# Pairing a minibinder with a Flavobacterium DUF7793 protein

How can a small protein hold a surface that mixes backbone hydrogen-bonding groups, greasy side chains and charged carboxylates? Each needs a different partner in exchange for the water it gives up. This is the problem posed by a strand and its neighbouring helix in the target, a DUF7793 domain-containing protein from Flavobacterium.

Target sequence: MIMIENDNYKLWIDNGLLFSVFKKPTNMTLEDAKSAIELRHSISNNQRQYWCMDLRNLKDTSDEAKKYIDENGEEFLHACAMIVNSHLMKFMVKGFNRMKNRKIPIEIFSSETDAVNWLNKMKERKD

Starting binder, 63 residues: MKEVRIRVRPPLGDEPAVIIIPFLEDPPELSPRALRRYYRLLRRAMRRARRIERAFERAARAQ

This is the structural model for those sequences.
């Protein structure tokens, strides 16, 4: 198993899914967003991924980081499942998805198990 | 963001192999050239990590 990490973020591939988690409570800056995206692209090896994104330690994201993620965050993906703990965060992320022209399926979950099950279903449908 | 680590964990009990990519540019400035060099080093390190992973998998299947 390969894992790539920096100070506050790690990614790994397990059973054909890409996972990421914030290692500690994080207020994401623009530099953090650029780094996170580059780490994901690097581990993806030019292959589109089914991404299980654990956002439960993400406390805040700067406006500049949000814009960067919106503009650069969908490369090398088949689908993305977002895991959140807060009703408020879940509401905000869901509203963001409705307001955005998406290239890939994106769904929000409150548990890793549900996120993984959804991604495996998407992977099997895509064949 | 000072340091990126790639860890390659064997299937059986051993410590992971670790590759370290230091961030060499001063924190207040990230030039496009420095970013391109950093991304090239990162891709090379990831390719090496995948080779190590396959070697671990082959060793685990062999007796």
């Amino acid at each position: 198993m390969i894992m790539i990490e920096n100070d506050n973020y790690k990614l790994w591939i397990d059973n054909g899914l890409l996972f990421s988690v914030f290692k500690k409570p994080t207020n994401m800056t623009l530099e953090d967003a650029k780094s996170a995206i580059e780490l994901r692209h690097s581990i993806s090896n030019n292959q589109r991924q089914y991404w299980c994104m654990d956002l439960r330690n993400l406390k805040d994201t700067s406006d500049e980081a949000k814009k960067y993620i919106d503009e650069n965050g969908e490369e090398f993906l088949h689908a993305c499942a977002m895991i959140v703990n807060s009703h408020l965060m879940k509401f905000m992320v869901k509203g963001f998805n409705r307001m955005k022209n998406r290239k890939i399926p994106i769904e929000i979950f409150s548990s890793e198990t549900d996120a993984v099950n959804w991604l495996n279903k998407m992977k099997e449908r895509k064949d | 963001m000072k340091e990126v680590r790639i860890r390659v964990r064997p299937p059986l009990g051993d410590e992971p192999a670790v590759i370290i990519i230091p961030f060499l540019e001063d924190p207040p400035e990230l030039s496009p050239r420095a970013l391109r060099r950093y991304y090239r080093l990162l891709r090379r390190a990831m390719r090496r990590a995948r080779r190590i992973e396959r070697a671990f998998e082959r060793a685990a299947r062999a007796q």

Every structure and binding effect described here is predicted by computation, not measured. Each variant is made from, and compared with, the current lead, which at first is the starting binder. Substitutions are always in the binder.

## 1. R5→K

Q: Binder R5, in the first strand, forms a backbone-to-backbone hydrogen bond with target E5. What does lysine do here?

A: The modelled interface is essentially unchanged, and the current lead stays. K5 makes the same bond, which needs no side-chain atoms, and this probably explains why a similar residue is tolerated.

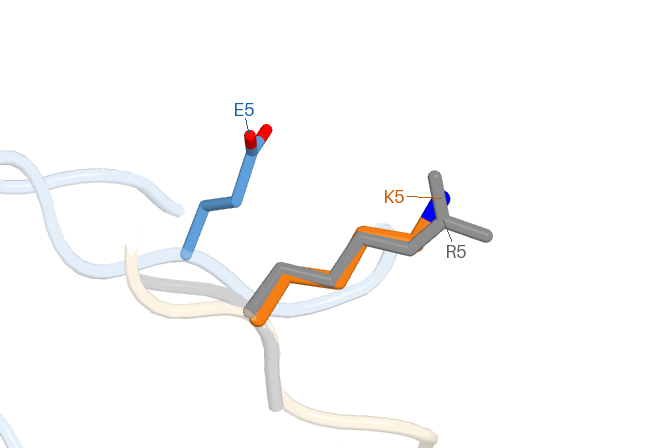
R5→K beside target E5, with the old side chain in gray, the new one in orange and the target in blue. In every panel, a dashed line is a polar contact in that particular model; the discussion ignores those that don't recur across predictions.

## 2. V8→W and L30→H

Q: Binder V8 rests against target I2, while binder L30, in a loop, has no lasting target contact. What follows when they become tryptophan and histidine?

A: The modelled interface deteriorates sharply, and no reliable bound arrangement emerges. Tryptophan may be too bulky for the space beside target I2, though the loop substitution could also contribute.

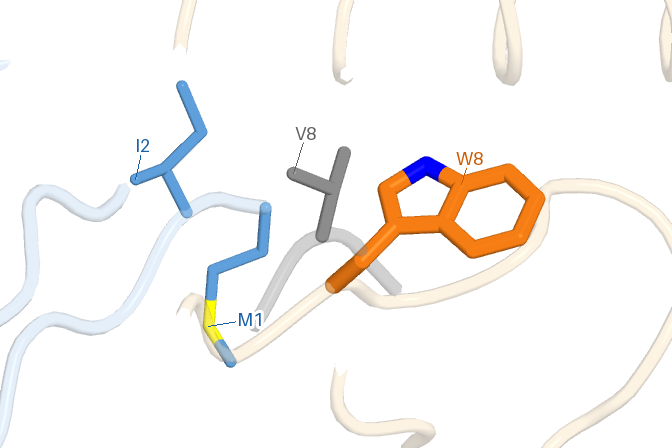
V8→W overlaid on the earlier design's pose, with target M1 and I2.

## 3. R5→N and Y39→I

Q: Binder R5 pairs with the backbone of target E5, and Y39, in the binder's helix, lies against target E38. How do asparagine and isoleucine fare?

A: The predicted effect is strongly negative. The binder can no longer be placed with confidence. Asparagine is a poor strand former, and isoleucine lacks tyrosine's reach and polar tip, so either could be responsible.

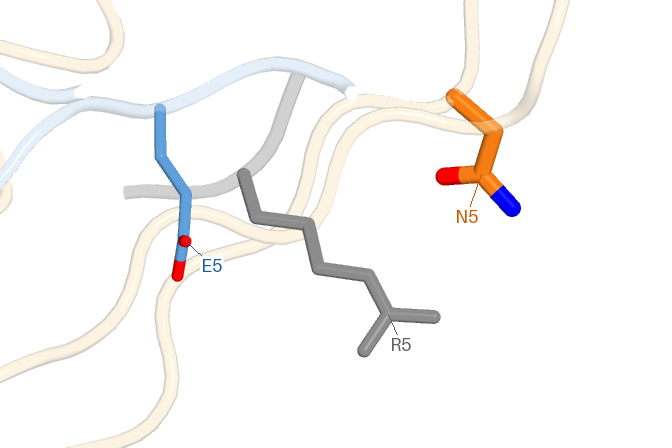
R5→N near target E5, superimposed on the earlier design's pose.

## 4. R9→V and E53→K

Q: The backbone of target M1 hydrogen-bonds to the backbone of binder R9 and to binder E53, which also touches target I2. What happens with valine at 9 and lysine at 53?

A: The modelled interface deteriorates greatly, leaving the binder's position uncertain. Lysine reverses the charge at 53 and replaces a hydrogen-bond acceptor with a donor, plausibly releasing the start of the target strand. Valine's share is unknown.

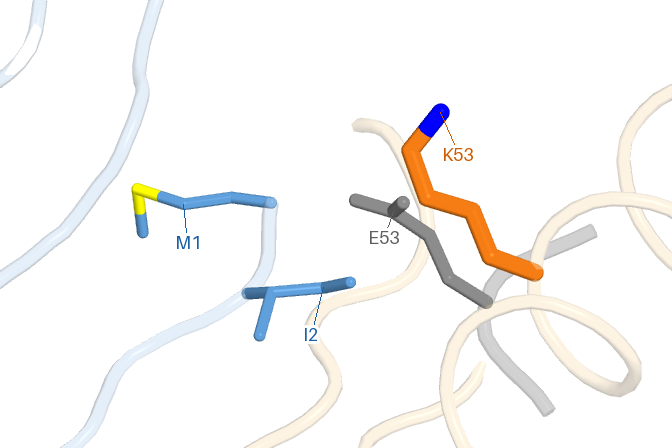
E53→K with target M1 and I2.

## 5. R5→F and R7→V

Q: Binder R5 and R7 pair with the backbones of target E5 and M3, respectively, and R7 also forms a salt bridge with that E5. What comes of making both hydrophobic?

A: The predicted effect is negative. Both backbone bonds survive and V7 leans on target M3, but the salt bridge disappears, as does a hydrogen bond from binder R50 to target N45. The added nonpolar contact apparently fails to repay these losses.

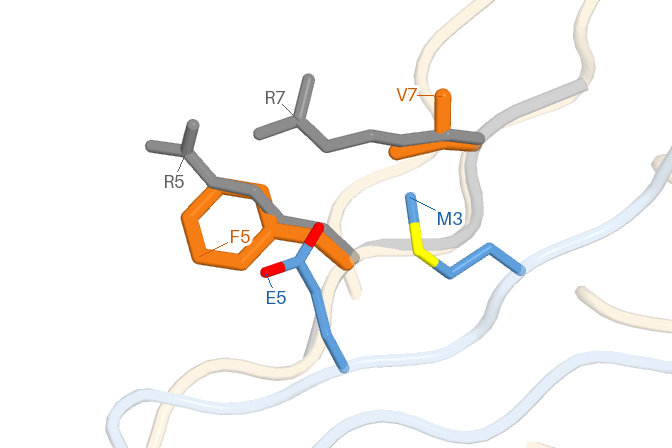
R7→V and R5→F with target M3 and E5.

## 6. R7→V and R50→E

Q: Binder R7 engages target M3 and E5, while binder R50 touches and hydrogen-bonds to target N45. What is the effect of valine and glutamate in their places?

A: The modelled interface deteriorates, with no dependable picture of the complex. Valine cannot form a salt bridge, and glutamate brings negative charge toward an acidic site. Both may matter.

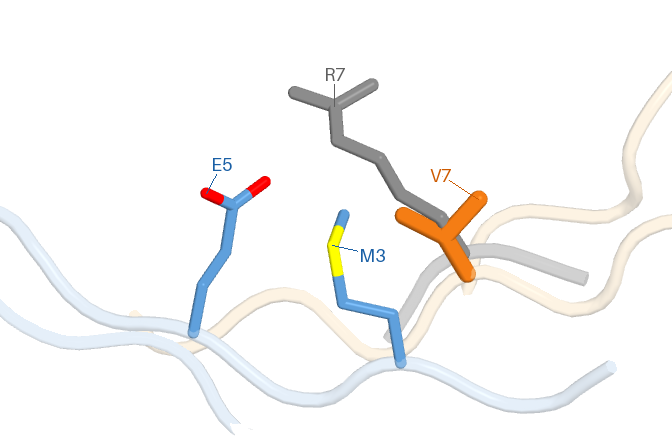
R7→V beside target M3 and E5.

## 7. R7→M

Q: Suppose only binder R7 changes, with its backbone bond to target M3 and salt bridge to target E5. How does methionine compare?

A: Its predicted effect is negative, and the binding geometry becomes uncertain. Methionine is long and flexible like arginine but uncharged, so this single substitution suggests that the charge opposite target E5 is valuable.

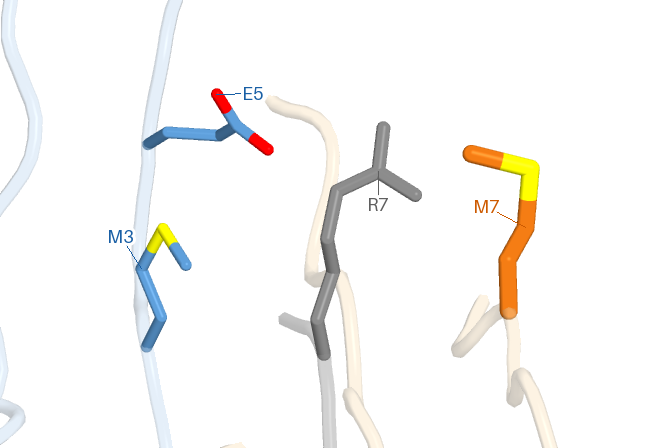
R7→M laid onto the earlier design's pose, with target M3 and E5.

## 8. V8→M and E53→Y

Q: Binder V8 and E53 both touch target I2, and E53 hydrogen-bonds to the backbone of target M1. What do methionine and tyrosine bring?

A: They bring a large deterioration in the modelled interface, with no convincing placement of the binder. Two larger side chains may crowd target I2, and the carboxylate that met target M1 is gone. These explanations cannot be separated here.

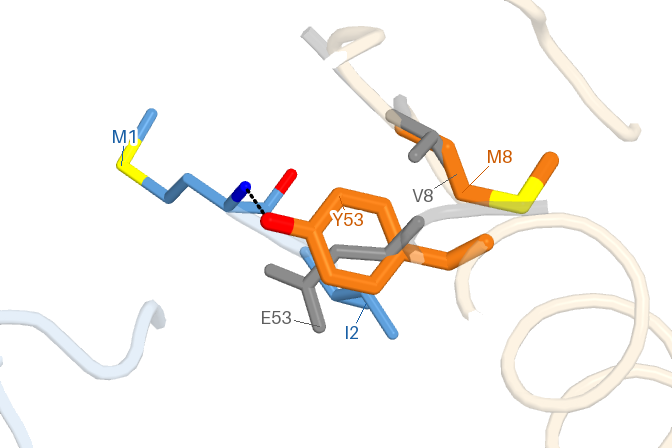
E53→Y and V8→M around target M1 and I2.

## 9. R7→M and Y38→V

Q: Methionine again replaces binder R7, the partner of target M3 and E5. Valine also replaces binder Y38, which only grazes target L39. What is the result?

A: The predicted effect is strongly negative, and the bound arrangement is unresolved. Because R7→M alone costs less, Y38→V seems to add harm in this setting. The tyrosine's faint contact does not explain why.

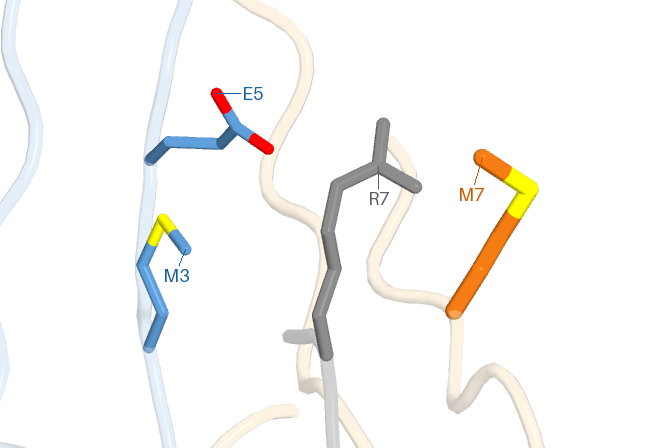
R7→M with target M3 and E5, shown on the earlier design's pose.

## 10. R50→M

Q: Binder R50 lies against target N45 and hydrogen-bonds to it. How does the interface respond to methionine?

A: The modelled interface deteriorates. M50 touches target I2 and N45, while binder R43 gains a salt bridge to target E38 and contact with target S42. The lost hydrogen bond may outweigh these additions, a reminder that extra contacts need not mean stronger predicted binding.

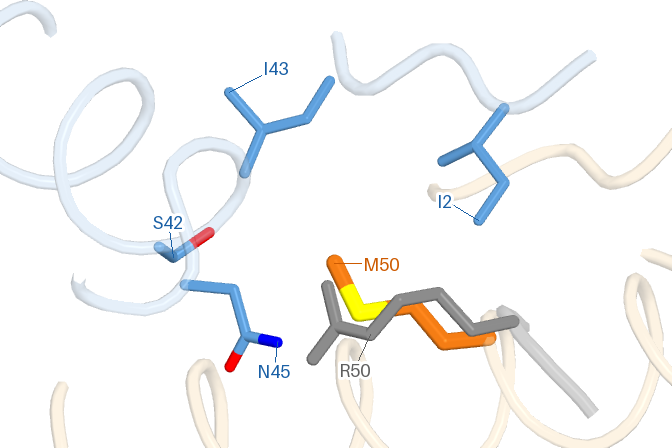
R50→M among target I2, S42, I43 and N45.

## 11. R7→G and V8→A

Q: Binder R7 meets target M3 and E5, and its neighbour V8 sits against target I2. What happens with glycine and alanine?

A: The predicted effect is heavily negative, and no trustworthy complex results. Glycine removes the charge and tends to loosen strands, while alanine offers less nonpolar surface, so together they probably undermine the pairing. The starting binder remains the current lead.

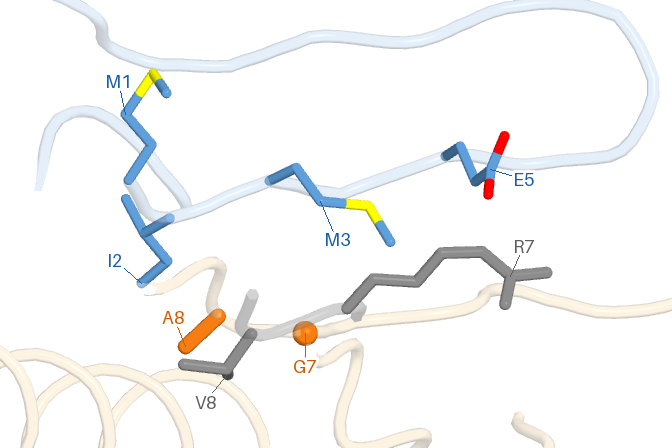
R7→G and V8→A placed on the earlier design's pose, with target M1, I2, M3 and E5.

## 12. R9→Y

Q: Binder R9 meets target M1 through a hydrogen bond between their backbones. What does tyrosine change?

A: The modelled interface improves, and this variant becomes the current lead. Y9 keeps the backbone bond and also settles against target M1. Aromatic rings associate well with methionine, so the likely gain is side-chain packing on top of the existing strand pairing.

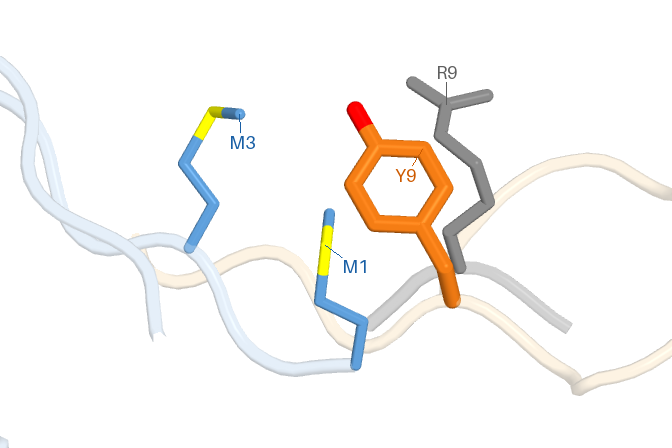
R9→Y beside target M1 and M3.

## 13. L42→F and R50→I

Q: In the current lead, binder L42 contacts target E38, L39 and S42. Binder R50 touches target N45 and hydrogen-bonds to the backbone of target S42. How do phenylalanine and isoleucine perform?

A: The modelled interface deteriorates severely. F42 touches target I4, L39 and S42, binder V4 loses its contact with that I4, and I50 merely brushes target I2 and N45. The ring may displace V4 while isoleucine gives up a hydrogen bond, but neither cause is isolated.

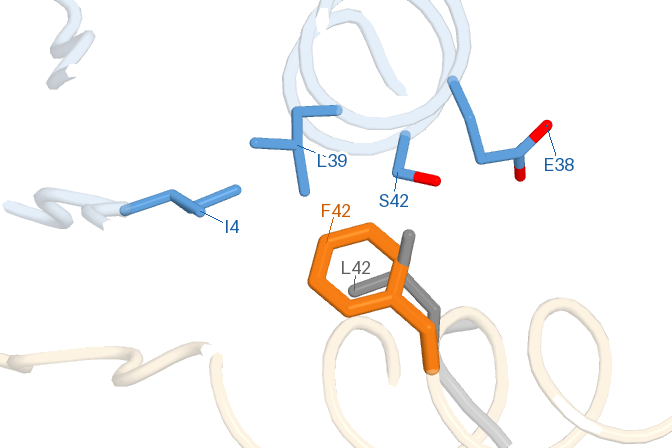
L42→F among target I4, E38, L39 and S42.

## 14. E29→P and L42→I

Q: Binder E29, in a loop, makes no persistent target contact, whereas binder L42 lies against target E38, L39 and S42. What follows from proline and isoleucine?

A: The predicted effect is positive, and both substitutions join Y9 in the current lead. P29 still has no regular partner, I42 touches only target L39, and binder Y39 gains a hydrogen bond to the backbone of target K34. Proline may stiffen the loop and remove an unhelpful negative charge, or isoleucine may let the helix sit differently. Neither can take sole credit.

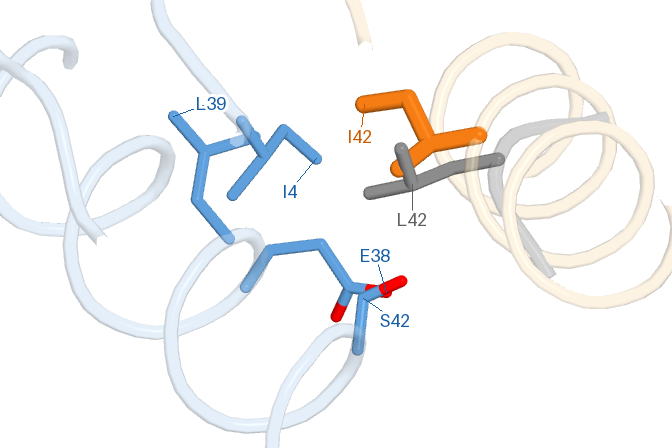
L42→I among target I4, E38, L39 and S42.

## 15. I6→V and I42→E

Q: Binder I6 rests on target I4, and binder I42 on target L39. What is the outcome with valine and glutamate?

A: A strongly negative effect is predicted, and the binder has no well-defined placement. Glutamate would put a charge against a leucine and near target E38, which is probably costly. Shortening binder I6 may also loosen the packing.

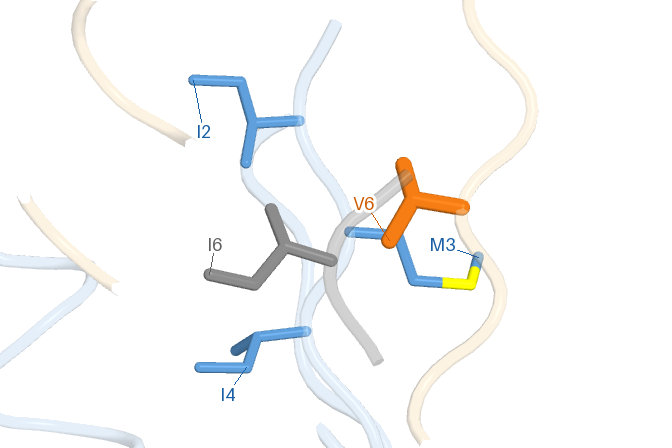
I6→V overlaid on the earlier design's pose, with target I2, M3 and I4.

## 16. Y9→F

Q: Binder Y9 lies against target M1 and pairs with its backbone. What does removing the ring's hydroxyl do?

A: The predicted effect is about neutral, so the current lead keeps Y9. F9 preserves both interactions, suggesting that the ring matters more than the hydroxyl. Elsewhere, binder K2 gains contact with target N6 and D7, including a salt bridge to the latter, without evident net benefit.

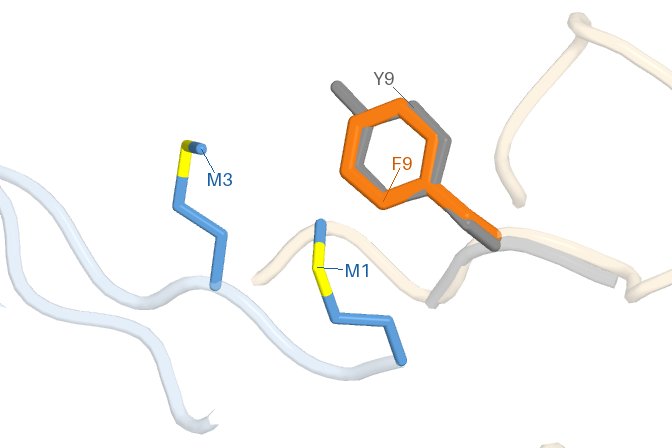
Y9→F beside target M1 and M3.

## 17. P28→D and Y39→R

Q: Binder P28, in a loop, touches target E31. Binder Y39 leans on target E38 and hydrogen-bonds to the backbone of target K34. How do aspartate and arginine fare?

A: The modelled interface improves, and both substitutions enter the current lead. D28 has no lasting target contact. R39 gives up the bond to target K34 but stays against target E38 and forms a salt bridge with it. Binder K2 gains contact with target N6 and D32 and a salt bridge to target D7. Meanwhile, binder I42 leaves target L39, and binder R43 loses its salt bridge to target E38.

Arginine at 39 may be better placed than R43 to meet that glutamate, though the loop substitution and the rearranged contacts could also account for the gain.

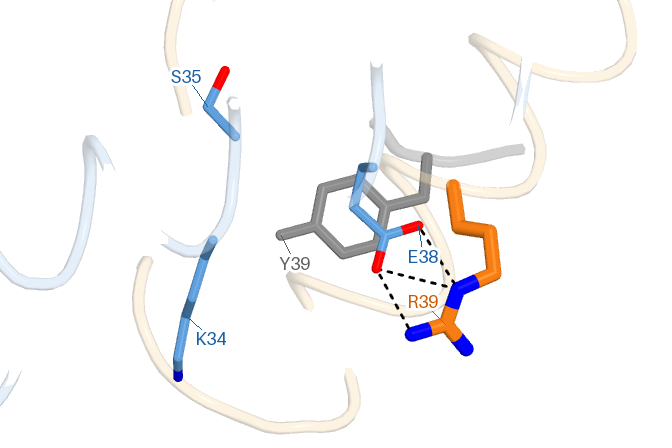
Y39→R with target K34, S35 and E38.

## What this target wants

The best design overall is variant 17, which carries R9→Y, P28→D, E29→P, Y39→R and L42→I. Its interface is confidently modelled, and its predicted improvement over the start is large.

Final sequence: MKEVRIRVYPPLGDEPAVIIIPFLEDPDPLSPRALRRYRRLIRRAMRRARRIERAFERAARAQ

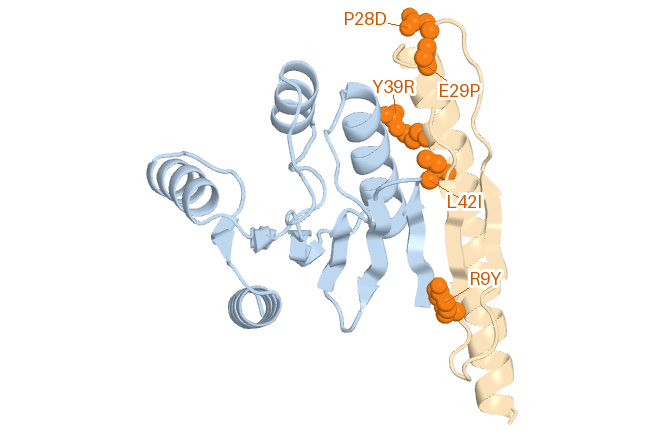
The final complex, with the target in pale blue, the binder in pale orange and side chains that differ from the start as orange spheres.

The predictions favor a binder strand whose positions 5, 7 and 9 pair with the backbones of target E5, M3 and M1. Position 5 accepts arginine or lysine, position 7 does best with arginine reaching target E5, and position 9 prefers an aromatic ring against target M1. On the strand's other face, binder V4, I6 and V8 cover target I2, I4 and L39 with medium-sized aliphatic side chains.

From the binder's helix, M46, which is never varied, extends this nonpolar cluster to target I43. Polar groups line its edge: binder R39 pairs with target E38, Y38 hydrogen-bonds to target S35, and R50 and E53 bond to the backbones of target S42 and M1. Binder K2 adds salt bridges to target D7 and D32. Leucine or isoleucine suits binder position 42.

The predictions disfavor replacing binder R7 or R50 with a nonpolar residue. With less certainty, because the evidence comes from paired substitutions, they also argue against resizing V8, shrinking Y38, removing the carboxylate at 53, or putting an aromatic ring or a negative charge at 42.